Shaping a nanobody against the flagellar assembly factor FliW

The surface this nanobody covers on FliW, a flagellar assembly factor from an unclassified Ruminococcus, combines a short stretch of helix, part of a strand and several loops. It presents phenylalanine and aliphatic side chains alongside polar and charged ones.

Target sequence: MIIKTRDFGEIEIDEKEIVTFKCPVLGFDEFTKYVVLIDESIGENFGWLQSTEESELCFTLANPKLIGDDYKPIINKDFLNAVGGSYDEMWLVAVINEDVSNSKVNLKSPIIINTKEKLGAQAISESPLPVRYQLFSGKESE

Starting nanobody: QVQLVESGGGLVQAGGSLRLSCAASGSDYRIAIAGWYRQAPGKQRELVAAIIFGTGTSYADSVKGRFTLSRDNAKNTVYLQMNSLKPEDTAVYYCNVNIDGNYWGQGTQVTVSS

In silico complex, binder last:
Amino acid sequence: MIIKTRDFGEIEIDEKEIVTFKCPVLGFDEFTKYVVLIDESIGENFGWLQSTEESELCFTLANPKLIGDDYKPIINKDFLNAVGGSYDEMWLVAVINEDVSNSKVNLKSPIIINTKEKLGAQAISESPLPVRYQLFSGKESE
Amino acid sequence: QVQLVESGGGLVQAGGSLRLSCAASGSDYRIAIAGWYRQAPGKQRELVAAIIFGTGTSYADSVKGRFTLSRDNAKNTVYLQMNSLKPEDTAVYYCNVNIDGNYWGQGTQVTVSS
């Protein structure tokens, strides 16, 4: 199928790649269908969660590996059940600032995806994790 | 094991140029995020140049127009080209890169004489 996007123009996606969010992205409850877009030229460090329902709705995703091995959010059963009992992909929602040194990621509420069932959720970790974690070292954020 | 090798520092006259390099080895992953920081004696470390690959680059106001951050993907290396150097640019310069976590270079002294 072909979808319109604000940032990528018209793109062709495989309908089988559409992820249905049973626990919506916080603040966007009315949108449940997304595709994860990867640009191979920048690798798997970043991606985009593009709505298939609203062309201007797109979230920047950061790979949790950028946080390091200490990032271990606690995901409760309600979120696991929403994605079919397990997940095999995790992304962090990032906000890229015009001054890139002020860019942040949400460690509290990771995106989890079961890629076999094509189910997604924005989970809320039971751990005390920041919502606005600074991507550049040596900076603190709330 | 990721290793960072910094080079390119030294003593230079005001108005001169230096190019700092920060090369990463020991990983199959490319640098995703990089920054150059500097710390002058008795001052806090400050970020002078920052890049998120594929997204953008930003600079501290004190170095805009004089410093340029660039990258060589084939060598997994980031560069800081420093032009029109001033005595107040004298500091230890550190690269910080994110590959699968944060890694810091050892620091390279830059001294700008008047």

Numbering is sequential along each chain and follows no antibody scheme. All structures and binding outcomes here are computed, and none has been tested experimentally.

At the start, the binder's Ile33 and Ile52 lie against target Phe46 and Phe136, while its CDR3 hydrogen-bonds to the backbone of target Lys65 and Leu66. Each mutant is built on the best design so far, called the parent, and compared with it.

The first mutant is Gly56→Leu/Asn102→Asp. Gly56 in CDR2 grazes target Val100, and Asn102 in CDR3 hydrogen-bonds to target Ser137. In this binder, the pair is predicted to reduce binding sharply, so the parent stays. No reliable complex emerges, and we cannot tell whether the bulk or the charge is responsible.

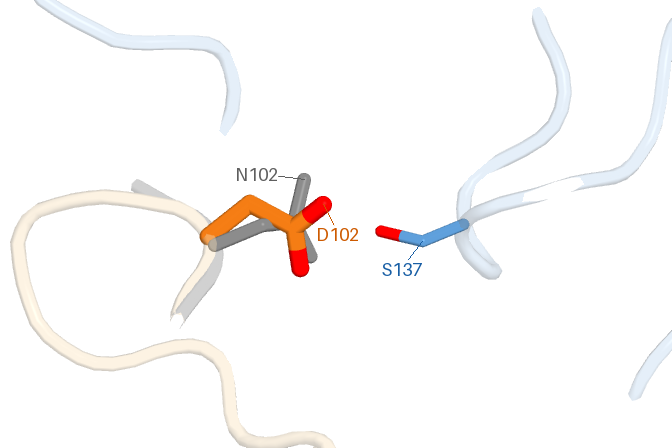
Asn102→Asp is overlaid on the parent's pose near target Ser137, with the old side chain gray, the new one orange and the target blue. Here and below, any dashes link polar atoms that lie close in one sampled model; the text goes by what most predictions agree on, which may be fewer bonds.

In Ser58→Lys/Gly101→Ala, the CDR2 serine hydrogen-bonds to target Asp99, and the CDR3 glycine forms a backbone hydrogen bond with target Lys65. Next to the parent, this mutant is expected to bind far worse, and it is dropped. Its placement is uncertain, but glycine allows backbone angles that other residues resist, so even a methyl group may disturb that bond.

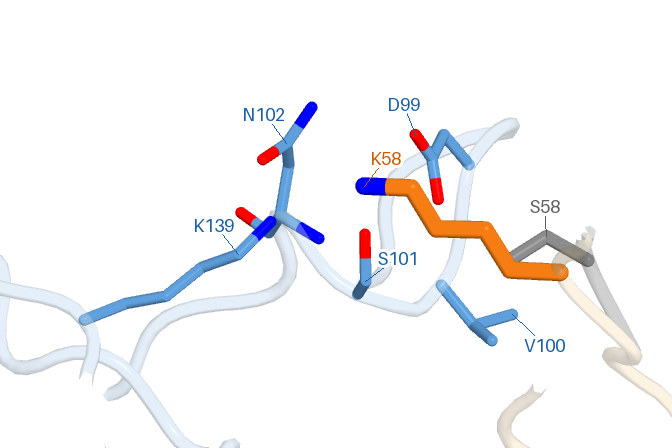
Ser58→Lys is overlaid on the parent's pose beside target Asp99, Val100 and Ser101.

Ser58→Asp/Gly101→Val alters the same partners of target Asp99 and Lys65. Relative to the parent, it seems in the model to disfavor complex formation strongly, and it is discarded. With no dependable structure, we can only suspect repulsion between the aspartates or strain from the branched valine.

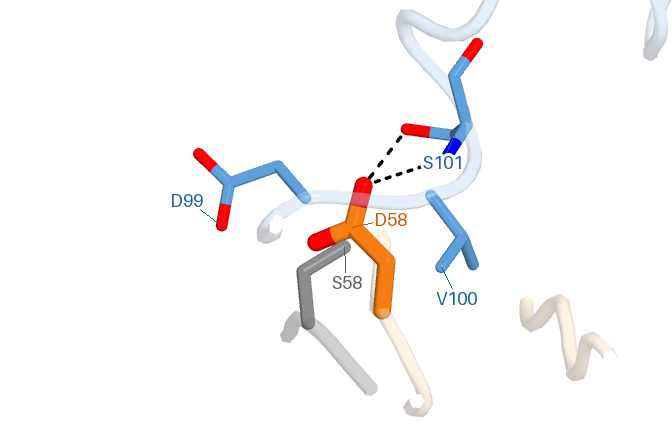
Ser58→Asp appears with target Asp99, Val100 and Ser101.

Tyr29→Asp/Ala32→Gln changes CDR1, where the tyrosine brushes target Lys65 and the alanine rests on target Asn45. As a result, predicted affinity increases, and this mutant becomes the parent. Asp29 forms a salt bridge with target Lys65, and Gln32 reaches target Gly43 as well as Asn45. Together these gains probably outweigh placing Asp29 near the like charge of target Glu44. Elsewhere, binder Ile52 gains target Ile96, while binder Phe53 loses target Ile42.

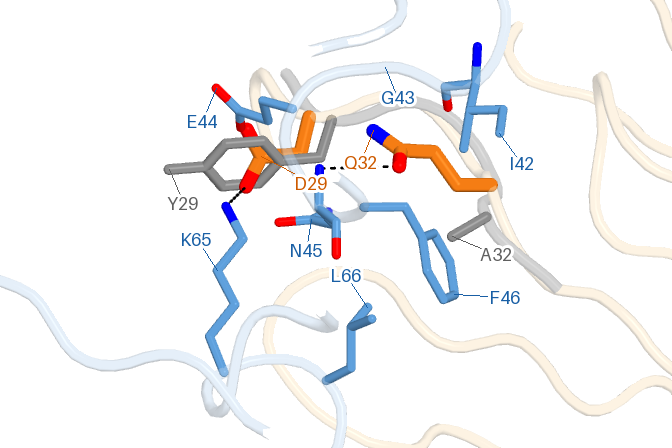
Tyr29→Asp/Ala32→Gln is shown with target Gly43, Glu44, Asn45 and Lys65.

Gly35→Leu/Gly101→Arg replaces a CDR1 glycine that just reaches target Phe136 and the CDR3 glycine bonded to target Lys65. Versus the parent, it is computed to bind far worse and is set aside. The model cannot place it reliably, perhaps because one or both sites lack room for a large side chain.

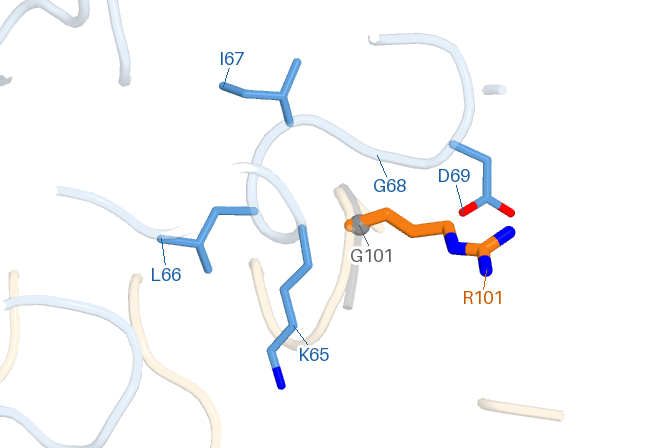
Gly101→Arg is overlaid on the parent's pose along target Lys65 through Asp69.

Consider Gln32→Trp/Asn102→Ile. The glutamine lies against target Gly43 and Asn45, and in this parent the asparagine only skims target Leu66. With both replacements installed, the nanobody is predicted to be a superior binder, and it becomes the parent. Trp32 spans target Ile42, Asn45 and Leu66, while Ile102 meets target Ile67 in the helix. Burial of more nonpolar surface is the likely benefit, though the two contributions cannot be separated.

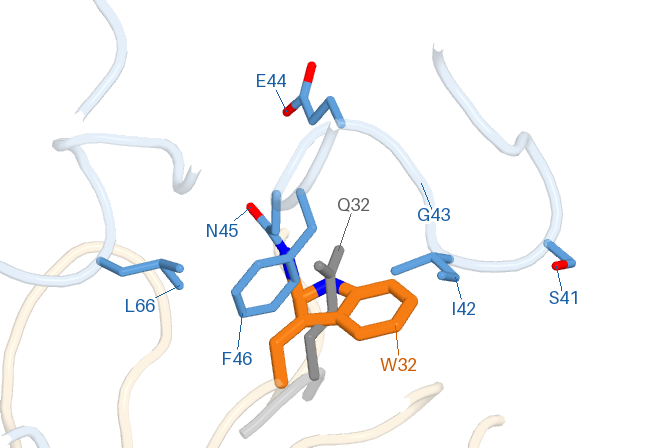
Gln32→Trp appears among target Ile42, Asn45, Phe46 and Leu66.

Asp100→Arg/Gly101→Ala changes a CDR3 aspartate in faint contact with target Lys65 and Gly68, along with the glycine bonded to that lysine. In this binder, the pair greatly reduces modeled binding and is not kept. Arg100 gains a salt bridge and a backbone hydrogen bond with target Asp69, but sits near the positive target Lys65. Ala101 loses the backbone bond, and binder Asn98 and Ile102 lose their packing against target Leu66 and Ile67. A new ion pair apparently cannot repay a looser grip on the helix.

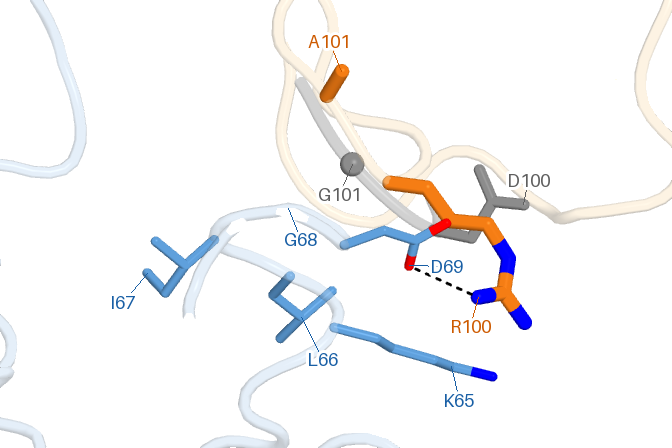
Asp100→Arg/Gly101→Ala is drawn with target Lys65 through Asp69.

Now take Gly54→Ala/Thr55→Val/Ser58→Arg/Gly101→Leu. In CDR2, Gly54 grazes target Ile42, Thr55 rests on target Ile96, and Ser58 hydrogen-bonds to target Asp99 and Ser101. Gly101 again holds the backbone of target Lys65. Next to the parent, this mutant is predicted to bind far worse, and it is dropped. It has no trustworthy pose. Removing Gly101 is a feature shared with several earlier losses, which makes it a suspect without isolating it.

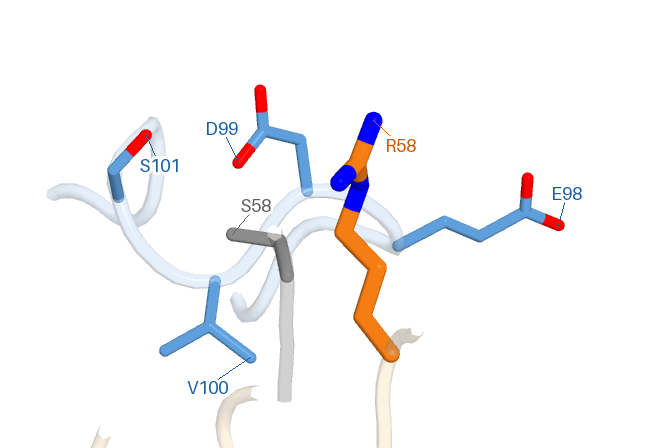
Ser58→Arg is shown with target Glu98, Asp99, Val100 and Ser101.

Asn98→Val/Ile99→Tyr alters CDR3. The asparagine lies against target Leu66 and hydrogen-bonds to its backbone, while the isoleucine lightly contacts target Lys65 and Leu66. Relative to the parent, the pair seems to disfavor the modeled complex heavily, so the parent stands. No convincing arrangement is found. Valine cannot make a side-chain hydrogen bond, and tyrosine may crowd the loop.

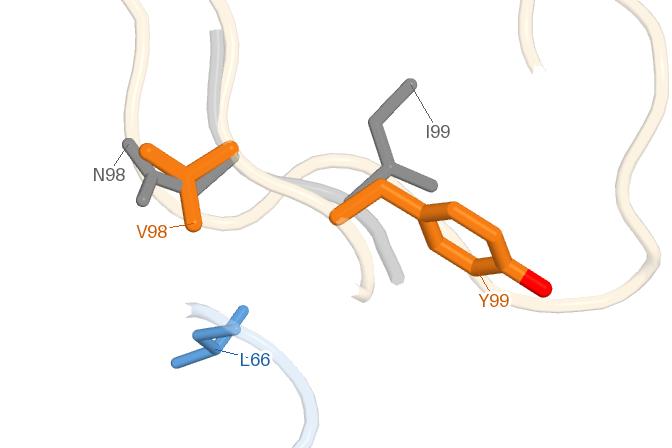
Asn98→Val/Ile99→Tyr is overlaid on the parent's pose beside target Leu66.

In Trp32→Gln/Thr55→Lys/Ser58→Tyr/Asn98→His, the tryptophan covers target Ile42, Asn45 and Leu66, and the threonine touches target Ile96. The serine bonds to target Asp99 and Ser101, and the asparagine to target Leu66. As a result of the four replacements, computed affinity increases, and all pass into the new parent.

Gln32 now hydrogen-bonds to target Asn45 and lies against target Phe46 and Leu66. Lys55 contacts target Phe46 and Ile96, presumably through its hydrocarbon stem. Tyr58 rests on target Asp99 and Ser101 without serine's hydrogen bonds, and His98 preserves the bond to the target Leu66 backbone. Broader packing with that bond intact may explain the gain, but no single replacement can take the credit.

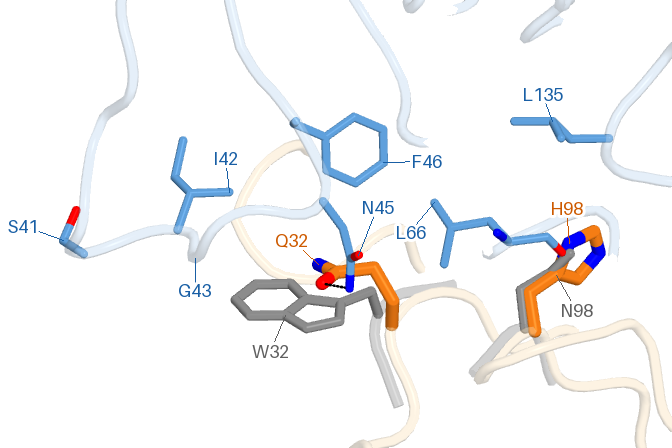
Trp32→Gln and Asn98→His appear with target Asn45, Phe46, Leu66 and Leu135.

Ile33→Tyr/Asn96→Arg replaces a CDR1 isoleucine seated on target Leu135 and Phe136, and a CDR3 asparagine at the edge of that leucine. With these installed, the nanobody is expected to be a far inferior binder, and neither is retained. The binding geometry is unresolved, but larger, polar side chains plausibly fit this hydrophobic patch poorly.

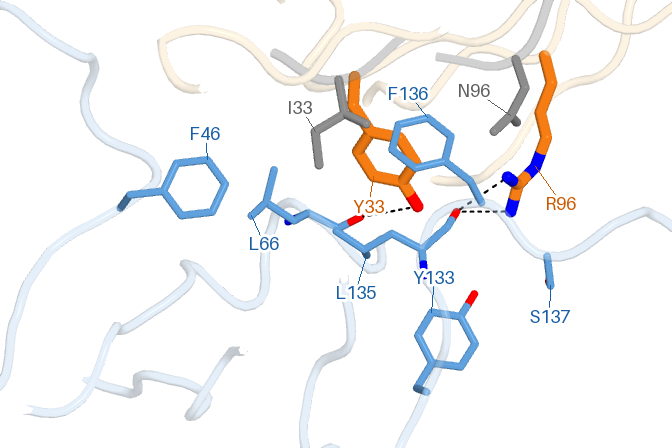
Ile33→Tyr/Asn96→Arg is drawn with target Phe46, Leu135 and Phe136.

Gly54→Ile/Thr57→Arg changes two CDR2 residues with only marginal contacts, the glycine to target Ile42 and the threonine to target Glu98, Asp99 and Val100. Versus the parent, it binds worse in the prediction and is left behind. Ile54 nestles against target Ile42, Phe46 and Ile96, and Lys55 gains target Val100. However, binder Ile52 and Lys55 lose target Phe46, and Gln32 loses its hydrogen bond to target Asn45. The added isoleucine may be displacing neighbors that already use this surface.

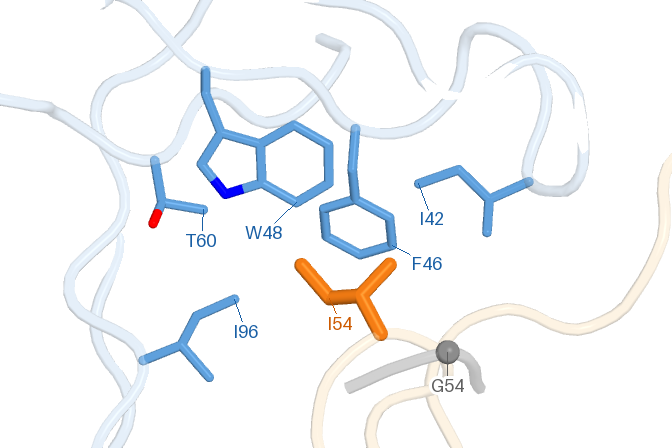
Gly54→Ile appears with target Ile42, Phe46, Trp48 and Ile96.

In Tyr58→Leu/His98→Gly/Ile99→Thr/Ile102→Val, the tyrosine covers target Asp99 and Ser101, and the histidine bonds to target Leu66. Binder Ile99 skims target Lys65 and Leu66, and Ile102 leans on target Ile67. In this binder, the set is predicted to reduce binding severely, and it is rejected. No credible pose results. Every side chain shrinks, so lost packing and the missing histidine hydrogen bond are reasonable suspects.

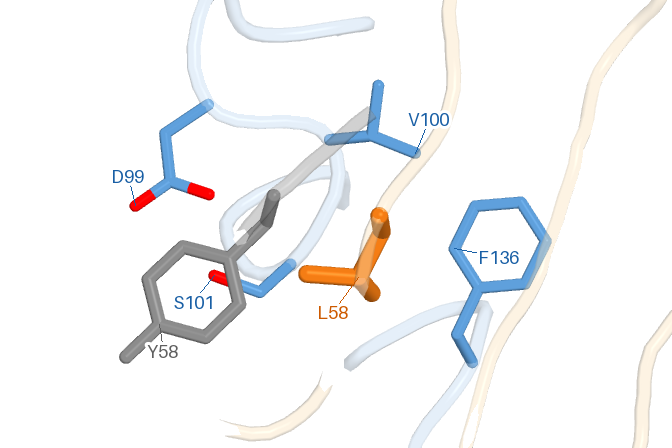
Tyr58→Leu is shown with target Asp99, Val100, Ser101 and Phe136.

Lys55→Thr/Thr57→Ser shortens the lysine lying on target Phe46 and Ile96 and the threonine bordering target Glu98 through Val100. Next to the parent, this mutant is computed to bind worse, so the parent is kept. Ser57 retains the same faint contacts, whereas Thr55 loses target Phe46 and scarcely reaches Ile96. That lost packing is the likelier cause, although binder Asp29 also comes near the negative target Glu44.

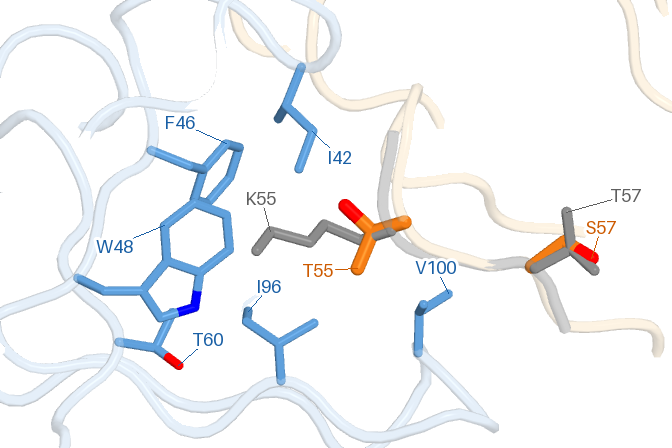
Lys55→Thr/Thr57→Ser is drawn with target Phe46, Ile96 and Val100.

Gly54→Lys/Gly56→Arg replaces the CDR2 glycines that brush target Ile42 and Val100. Relative to the parent, it is predicted to disfavor complex formation strongly and is not adopted. There is no reliable structure to inspect, but long cationic side chains may distort the loop or sit poorly beside nonpolar residues.

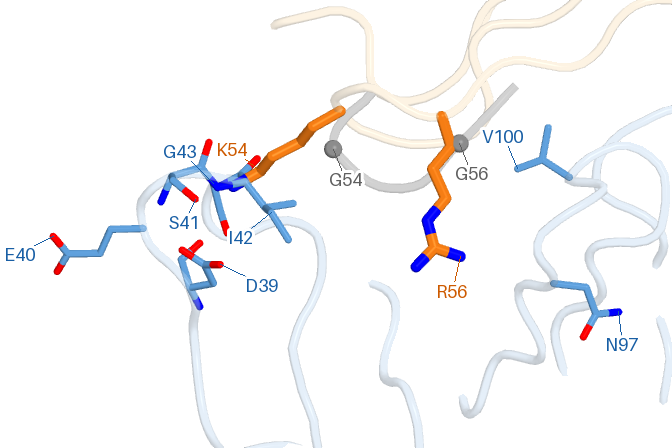
Gly54→Lys/Gly56→Arg is overlaid on the parent's pose near target Glu40, Ile42 and Val100.

The best design overall carries Tyr29→Asp/Ala32→Gln/Thr55→Lys/Ser58→Tyr/Asn98→His/Asn102→Ile. It is predicted to bind far better than the starting nanobody, with a confidently modeled interface.

Final sequence: QVQLVESGGGLVQAGGSLRLSCAASGSDDRIQIAGWYRQAPGKQRELVAAIIFGKGTYYADSVKGRFTLSRDNAKNTVYLQMNSLKPEDTAVYYCNVHIDGIYWGQGTQVTVSS

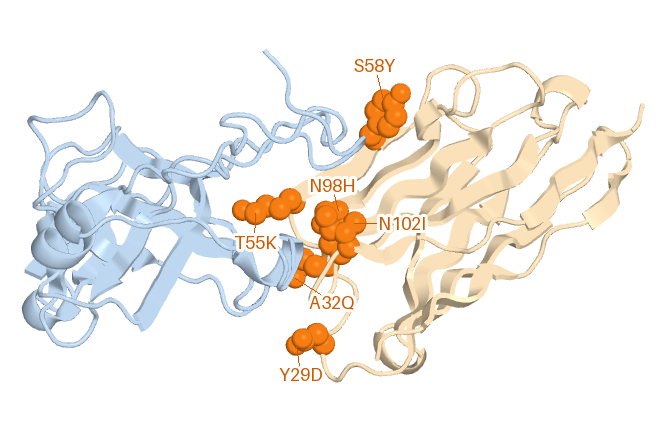
The final complex shows FliW in pale blue and the nanobody in pale orange, with side chains that differ from the start as orange spheres.

For this face of FliW, the predictions favor a hydrophobic center, with binder Ile33, Leu47, Ala50 and Ile52 gathered around target Phe136, and a long side chain such as Lys55 reaching target Phe46 and Ile96. Along the target helix, they favor an acid at binder position 29 for target Lys65, a hydrogen-bond donor at 98 for the backbone of target Leu66, glycine at 101, and an aliphatic residue at 102 for target Ile67. Binder Gln32 and Tyr58 suit the polar loops around target Asn45 and Asp99.

The predictions argue against adding bulk at binder glycines 35, 54 and 56, placing large polar groups against target Leu135, and trimming the side chains that hold the helix. Because replacements always come in groups, each of these preferences is an inference. The most consistent is to keep binder Gly101, since every mutant that replaces it is predicted to bind far worse.